# Covering a mixed strand surface on a DUF3617 protein

How does a small helical protein hold on to a patch that is greasy, charged and polar all at once? That is the problem this target poses. The site lies mostly on neighboring strands. F112 offers an exposed aromatic ring, and L40 and I52 add more greasy surface. E38 and K75 bring opposite charges, while T71, N73 and S114 want polar partners. A binder has to cover the greasy parts without leaving the polar ones unsatisfied.

The target is a DUF3617 family protein from Novosphingobium, possibly a single domain of it.

Target sequence: MKSGLLALAALLASTTASAGTPAAPLVTINGSGQGSWEVLCHVASAGGDETIRALGPDRPTLALTSLRRATCNYKNGARGPLTIAIVSTAFACPFTVSADASCETQFKPGAFGSIELRRKP

The starting binder is a 76-residue minibinder.

Starting binder sequence: MPLFRRFPAGLDPAEVEEARRLMDKYWDLLFLYWKGPRAFERYVREHPLSERERREFRGFREFMEAMNRGLIPPVQ

This is the structural model for those sequences.
Amino acid sequence: MKSGLLALAALLASTTASAGTPAAPLVTINGSGQGSWEVLCHVASAGGDETIRALGPDRPTLALTSLRRATCNYKNGARGPLTIAIVSTAFACPFTVSADASCETQFKPGAFGSIELRRKP
Amino acid sequence: MPLFRRFPAGLDPAEVEEARRLMDKYWDLLFLYWKGPRAFERYVREHPLSERERREFRGFREFMEAMNRGLIPPVQ
Repeated sequence: MKSGLLALAALLASTTASAGTPAAPLVTINGSGQGSWEVLCHVASAGGDETIRALGPDRPTLALTSLRRATCNYKNGARGPLTIAIVSTAFACPFTVSADASCETQFKPGAFGSIELRRKP
Repeated sequence: MPLFRRFPAGLDPAEVEEARRLMDKYWDLLFLYWKGPRAFERYVREHPLSERERREFRGFREFMEAMNRGLIPPVQ
């Protein structure tokens, strides 16, 4: 008959200031879709080029740091639409959206294509 | 500067179906190819490509590179 009442203590876990805090991402890409989908980015940075793994349902968010530009290919499965949302202050929205709208768009089932990430002028 | 290179007529239905087939077959291999020669060469050593598959993959890479340069519109 010993029930702990300290469940609230878990919500007060302190943020640990660790040495070598990771840099905040310059671009965050969020995917949302039903079945399988992938986003594959080729990233150009000062240290060279690299290719970052596809998001897929298991890893729906891709954080890009230390980039000058990137080109991403998306591949949606057949089961439903894919929504891609891009969060960045330094990079221009690659989609046709109004100036005060969120940078996101929806792709049809089976769609594939390219997304260019370039810094704002 | 030729405007047709920037805004091609788009793919006809047969080209779209072939692109989908190549996407289904070679997407993971393209990822390895773009990661770098070590990952790609290790995979191909363990899973050799036939001569036909090498030609198909080269064509697929060129297609995706053209799309990334804006020469081929996205497929919706």

None of these binders has been made or tested in a lab; the structures are computed, and every effect on binding is a prediction.

In the starting model, helix 1 of the binder lies across the strands with A19, R20, M23, W27, F31 and W34. Helix 3 adds F63, M64, M67 and N68, and the C-terminal loop adds V75. Each design below changes one binder residue and is compared with the parent, the best design so far.

## 1. V75I

V75 sits in the C-terminal loop of the binder. What happens if its side chain grows by one carbon, to isoleucine? Very little: V75I is predicted to leave the complex about as stable as before, so the parent stays. Valine packs against target F112 and shares a backbone-to-backbone hydrogen bond with it, and isoleucine does both as well. The likely reason for the tie is that one greasy, branched side chain has replaced another.

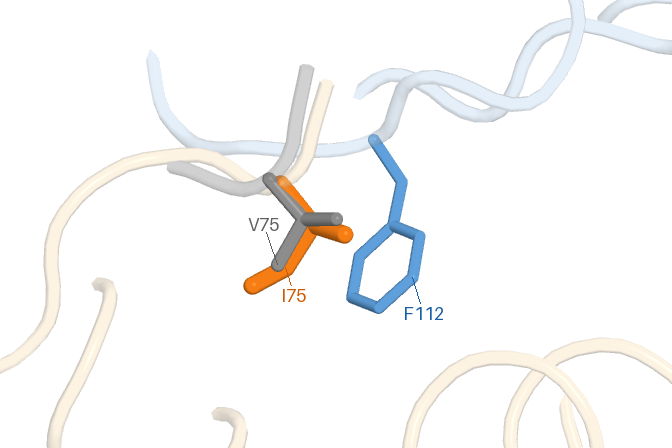
V75I in the binder's C-terminal loop, beside target residue F112 (old side chain gray, new one orange, target blue). The close-ups each come from a single predicted structure, whose polar contacts are dashed; only those that persist from model to model count as bonds in the text.

## 2. N68E

N68, on helix 3, faces a polar part of the target. Can a longer, negatively charged glutamate take its place? N68E is predicted to destabilize the complex strongly, and it is dropped. In the parent, asparagine hydrogen-bonds to target N73 and S114 and packs against T71. With glutamate, the model no longer settles on a trustworthy way to dock. A plausible reason is that a charged acid cannot replace the neutral amide among these polar neighbors.

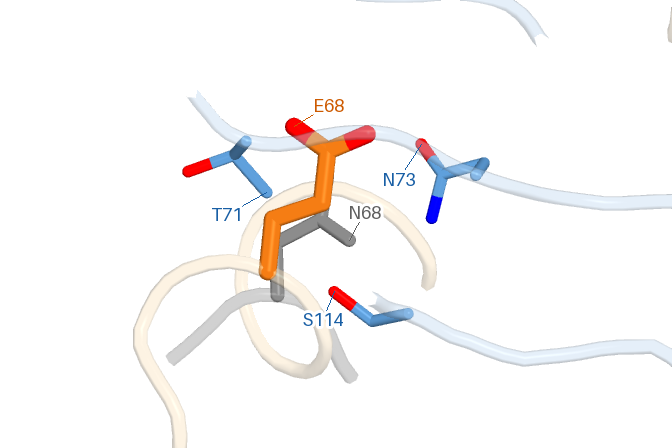
N68E laid onto the earlier design's pose, with target residues T71, N73 and S114.

## 3. P74W

P74, next to V75 in the loop, only grazes target Y74, F112 and G113. Would a large aromatic side chain find more to hold? P74W is predicted to destabilize the complex, and the parent is kept. The tryptophan still makes only glancing contact, now with F112, G113 and S114. Elsewhere, binder F31 loses T51 and R53, and W34 trades L40 for I52. The added bulk seems to buy no real contact of its own, though the contacts don't settle why the design suffers.

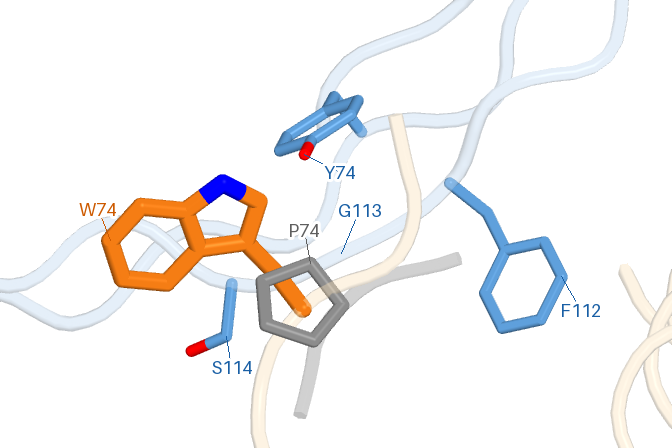
P74W in the binder's loop, near target residues Y74, F112, G113 and S114.

## 4. F63N

F63 on helix 3 is a greasy aromatic residue. What if it becomes a small, polar asparagine? The complex is predicted to be less stable with F63N, which is not carried forward. Phenylalanine packs against target F112, whereas asparagine keeps no lasting contact with the target, and the whole binder docks differently. Losing a greasy partner for F112 probably contributes.

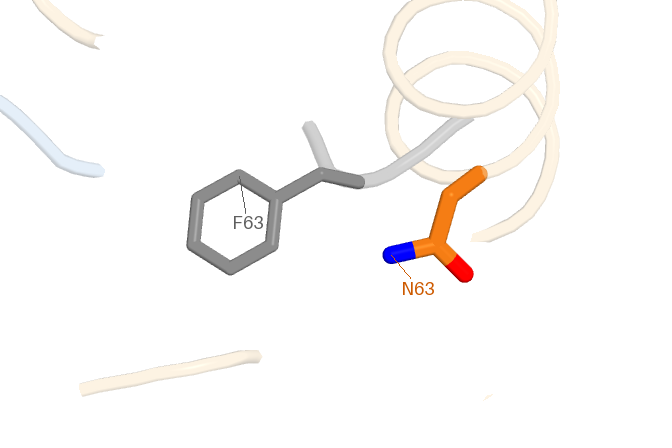
F63N, with the old binder laid onto the new pose; no target residue is close enough to be drawn.

## 5. V75M

Back in the loop, V75 can also be swapped for methionine, which is longer and unbranched. Does F112 accept it? Not as well: V75M is predicted to destabilize the complex, and valine stays. Yet methionine keeps both the packing on F112 and the backbone hydrogen bond, and binder W27 even gains contact with target Y74. The contacts therefore don't explain the loss.

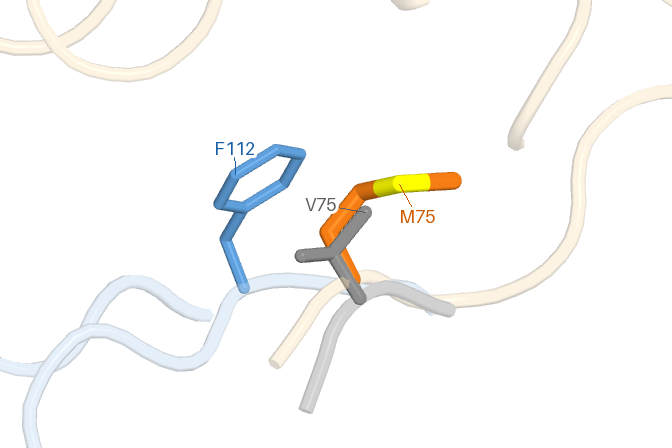
V75M in the binder's loop, beside target residue F112.

## 6. M23A

M23 lies on helix 1, one turn before W27. What does trimming this long side chain to alanine do? M23A is predicted to stabilize the complex, and it becomes part of the parent. Both side chains touch target K75 and F112, but the surroundings differ. With alanine, binder D24 forms a salt bridge with K75, and W27 reaches Y74 and F112, while W27 gives up its packing on E38 and M67 its contact with F112. The smaller side chain may leave its neighbors more room to meet the target.

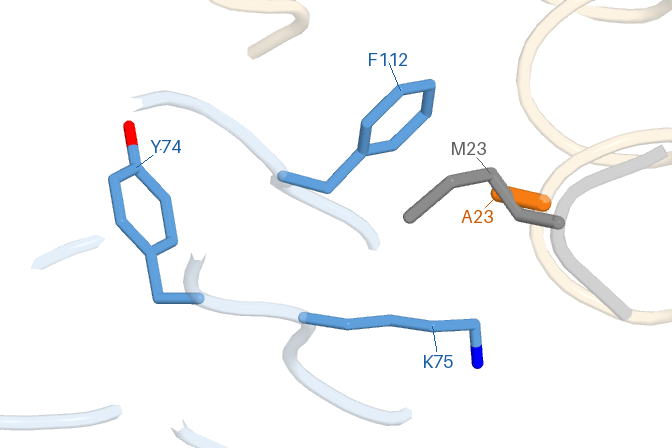
M23A on binder helix 1, with target residues Y74, K75 and F112.

## 7. A23F

With alanine now at position 23, would a large aromatic ring there do more against F112? A23F is predicted to destabilize the complex strongly, so A23 remains. Phenylalanine does pack on F112, but it drops the K75 contact that alanine makes. W27 loses F112 in turn, and the salt bridge between binder D28 and target R53 disappears. The ring's size is the likely problem, since it appears to take space that W27 was using.

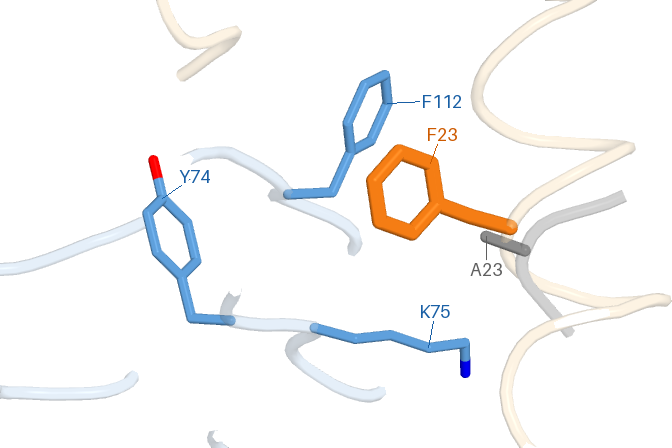
A23F on binder helix 1, with target residues Y74, K75 and F112.

## 8. R58E

R58 is on helix 3 but has no steady contact with the target. Does reversing its charge matter? Hardly: the predicted stability of the complex is essentially unchanged with R58E, and the parent stands. Neither arginine nor glutamate holds on to any target residue, which fits a position outside the working surface.

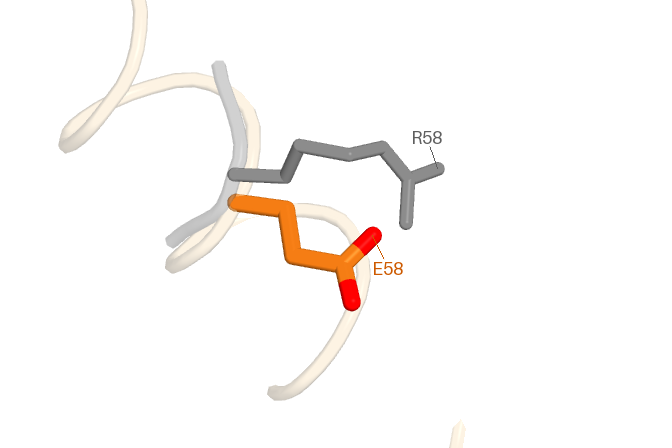
R58E on binder helix 3; no target residue is close enough to be drawn.

## 9. M64L

M64 on helix 3 packs against target N73 and F112. Can leucine, also greasy but branched, stand in for it? M64L is predicted to destabilize the complex, and methionine is retained. Leucine touches the same two residues, and binder M67 even picks up F112. By contacts alone the two designs look equivalent, so the reason stays open.

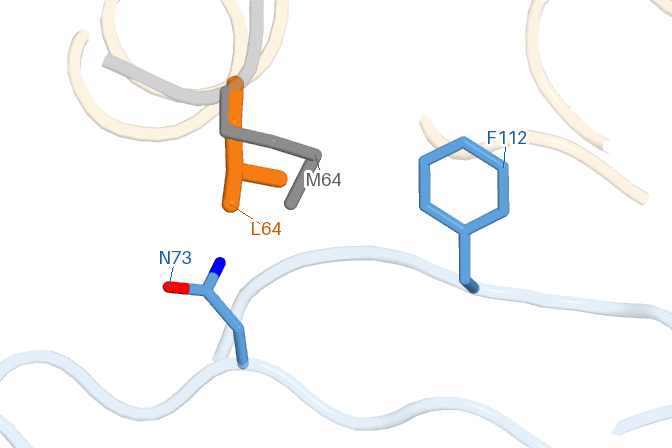
M64L, with the old binder laid onto the new pose, near target residues N73 and F112.

## 10. A19Q

A19 sits near the start of helix 1 and is small enough to lie close to F112. What if it becomes glutamine, longer and polar? A19Q is predicted to be strongly destabilizing for the complex, and it is rejected. Alanine's contact with F112 vanishes, and the binder shifts on the target. A23 loses both K75 and F112, and W27 loses its hydrogen bond to E38. A new salt bridge from binder K35 to E38 does not make up for this. Glutamine's extra size and polarity probably suit the greasy F112 poorly.

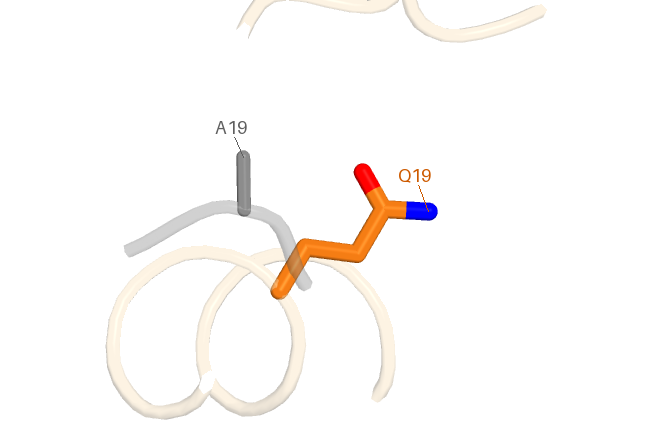
A19Q, with the old binder laid onto the new pose; no target residue is close enough to be drawn.

## 11. F31V

F31, in the middle of helix 1, packs against target L40, T51 and R53. What if this ring is cut down to valine? F31V is predicted to stabilize the complex, and it joins M23A in the parent. This happens despite a shorter list of contacts: valine keeps only L40, and the salt bridge between D28 and R53 is lost. Valine is still a greasy match for L40, but nothing in the contacts accounts for the gain.

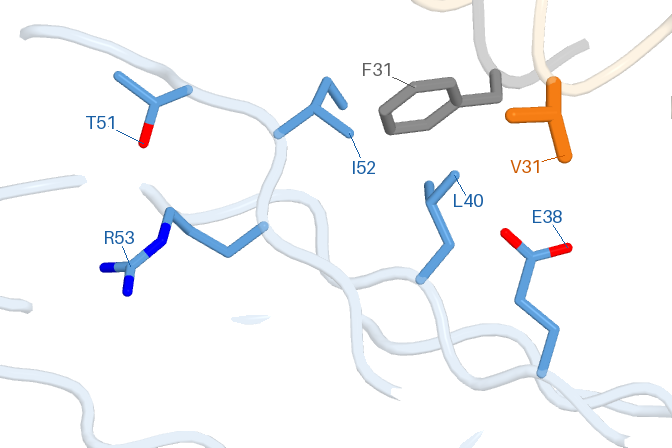
F31V on binder helix 1, with target residues E38, L40, T51, I52 and R53.

## 12. E46R

E46 is on helix 2, away from the target. Does swapping its negative charge for a positive one change anything? E46R is predicted to have next to no effect on the stability of the complex, and it is not adopted. Neither side chain makes a steady contact with the target, so a small effect is unsurprising.

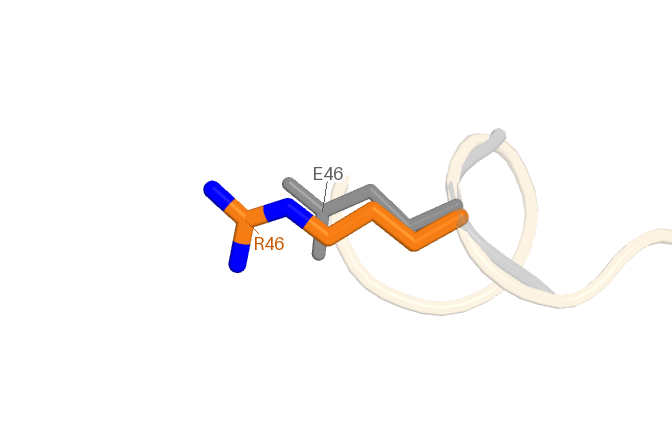
E46R on binder helix 2; no target residue is close enough to be drawn.

## 13. Q76N

Q76, the binder's final residue, brushes past target Y74, F107, K108 and A111. Is a shorter side chain with the same amide group any different? Q76N is predicted to be neither clearly stabilizing nor destabilizing, and the parent continues. Asparagine grazes the same residues except K108. Contacts this light probably contribute little either way.

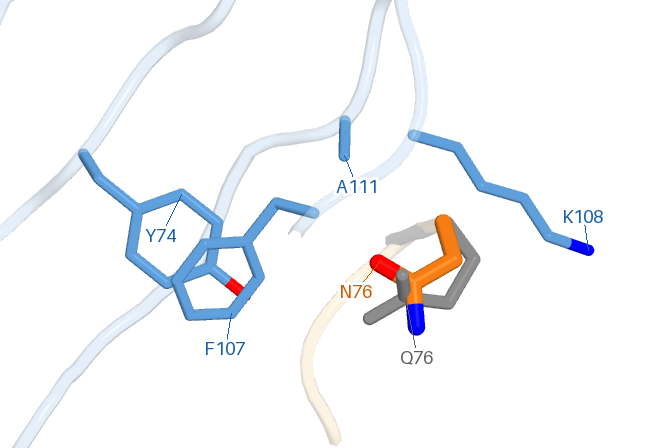
Q76N at the binder's C-terminus, near target residues Y74, F107, K108 and A111.

## 14. W27I

W27 sits at the center of helix 1's contact surface. Could isoleucine, greasy but smaller and not aromatic, do its job? W27I is predicted to destabilize the complex strongly, so tryptophan stays. In the parent, W27 hydrogen-bonds to target E38 and packs against N73, Y74, K75 and F112. With isoleucine, no reliable docked arrangement emerges. Isoleucine's side chain cannot form a hydrogen bond and covers less surface, which probably explains much of the damage.

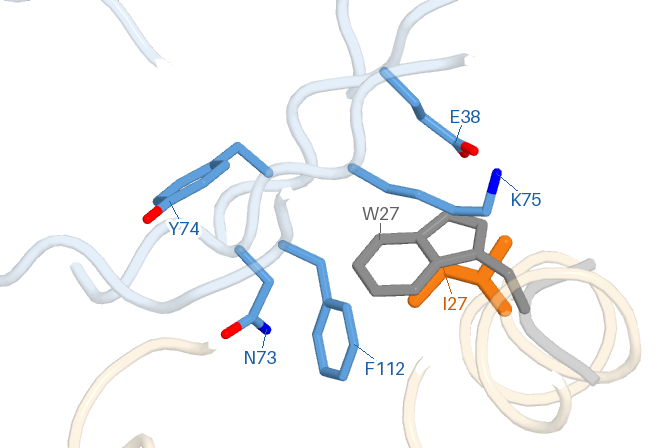
W27I on binder helix 1, with target residues E38, N73, Y74, K75 and F112.

## 15. W34T

W34, two turns further along helix 1, packs against target L40, H42 and N73. Is small, polar threonine enough here? W34T is predicted to destabilize the complex, and it goes no further. Threonine reaches only H42, and V31 loses its contact with L40. Binder K35 also ends up near target R53, placing two positive charges close together. The loss of broad aromatic cover is the likeliest cause.

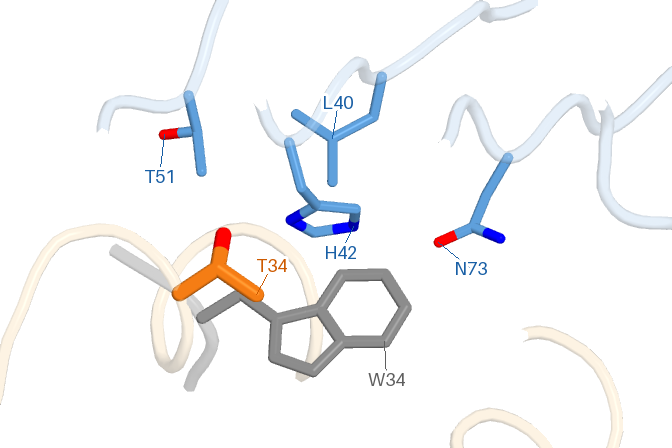
W34T on binder helix 1, with target residues L40, H42, T51 and N73.

## 16. A23V

Position 23 again: if phenylalanine is much larger than alanine, what about modest valine? A23V is predicted to destabilize the complex, and alanine keeps its place. Valine still packs on K75 and F112, but D24 loses its salt bridge with K75, and W27 loses F112. As with phenylalanine, extra bulk here seems to disturb the neighbors.

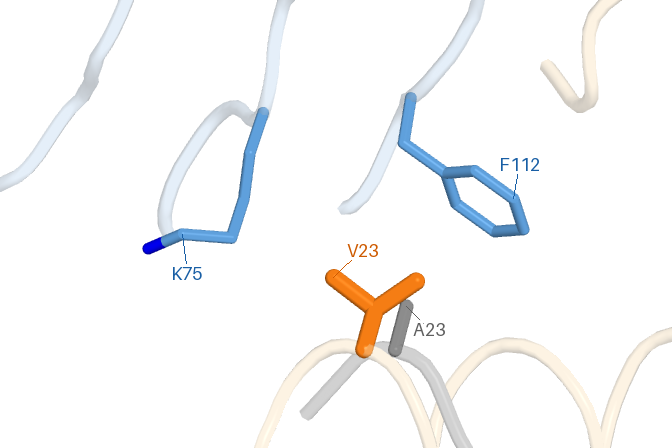
A23V on binder helix 1, with target residues K75 and F112.

## The best design

The best design carries two mutations, M23A and F31V. Compared with the starting binder, it is predicted to stabilize the complex strongly.

Final binder sequence: MPLFRRFPAGLDPAEVEEARRLADKYWDLLVLYWKGPRAFERYVREHPLSERERREFRGFREFMEAMNRGLIPPVQ

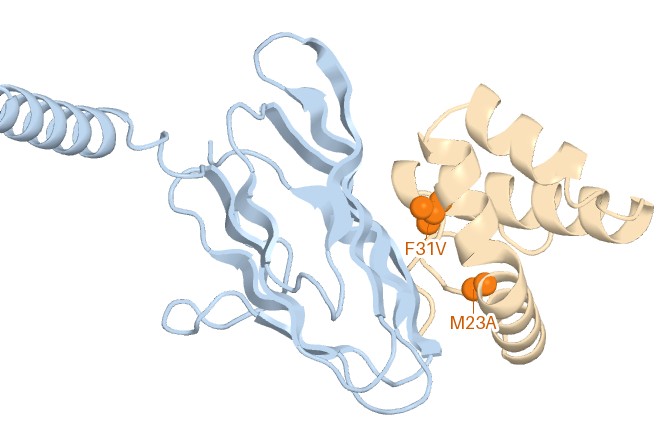
The whole final complex, with the target in pale blue, the binder in pale orange and the changed side chains as orange spheres.

## What this target wants from a binder

The predictions favor a broad aromatic anchor at W27, able both to hydrogen-bond to E38 and to cover N73, Y74, K75 and F112. Around it, they favor small residues. Alanine at 23 is preferred over methionine, valine and phenylalanine, and alanine at 19 over glutamine. W34 is better kept as a large aromatic over L40, H42 and N73, while V31 is preferred to phenylalanine beside L40, for reasons that remain unclear.

On helix 3, F63 supplies greasy cover for F112, and N68 supplies a neutral amide for T71, N73 and S114. M64 is favored over leucine, without a clear cause. In the loop, valine or isoleucine at 75 suits F112 better than methionine.

What to avoid, on this evidence, is bulk at 23, polar replacements at 19 and 63, and an acid at 68. Positions 46, 58 and 76 tolerate the single swaps tried, so they matter less to the interface. One question is left untested: binder D28 sits close to target E38, and two negative charges side by side are rarely helpful.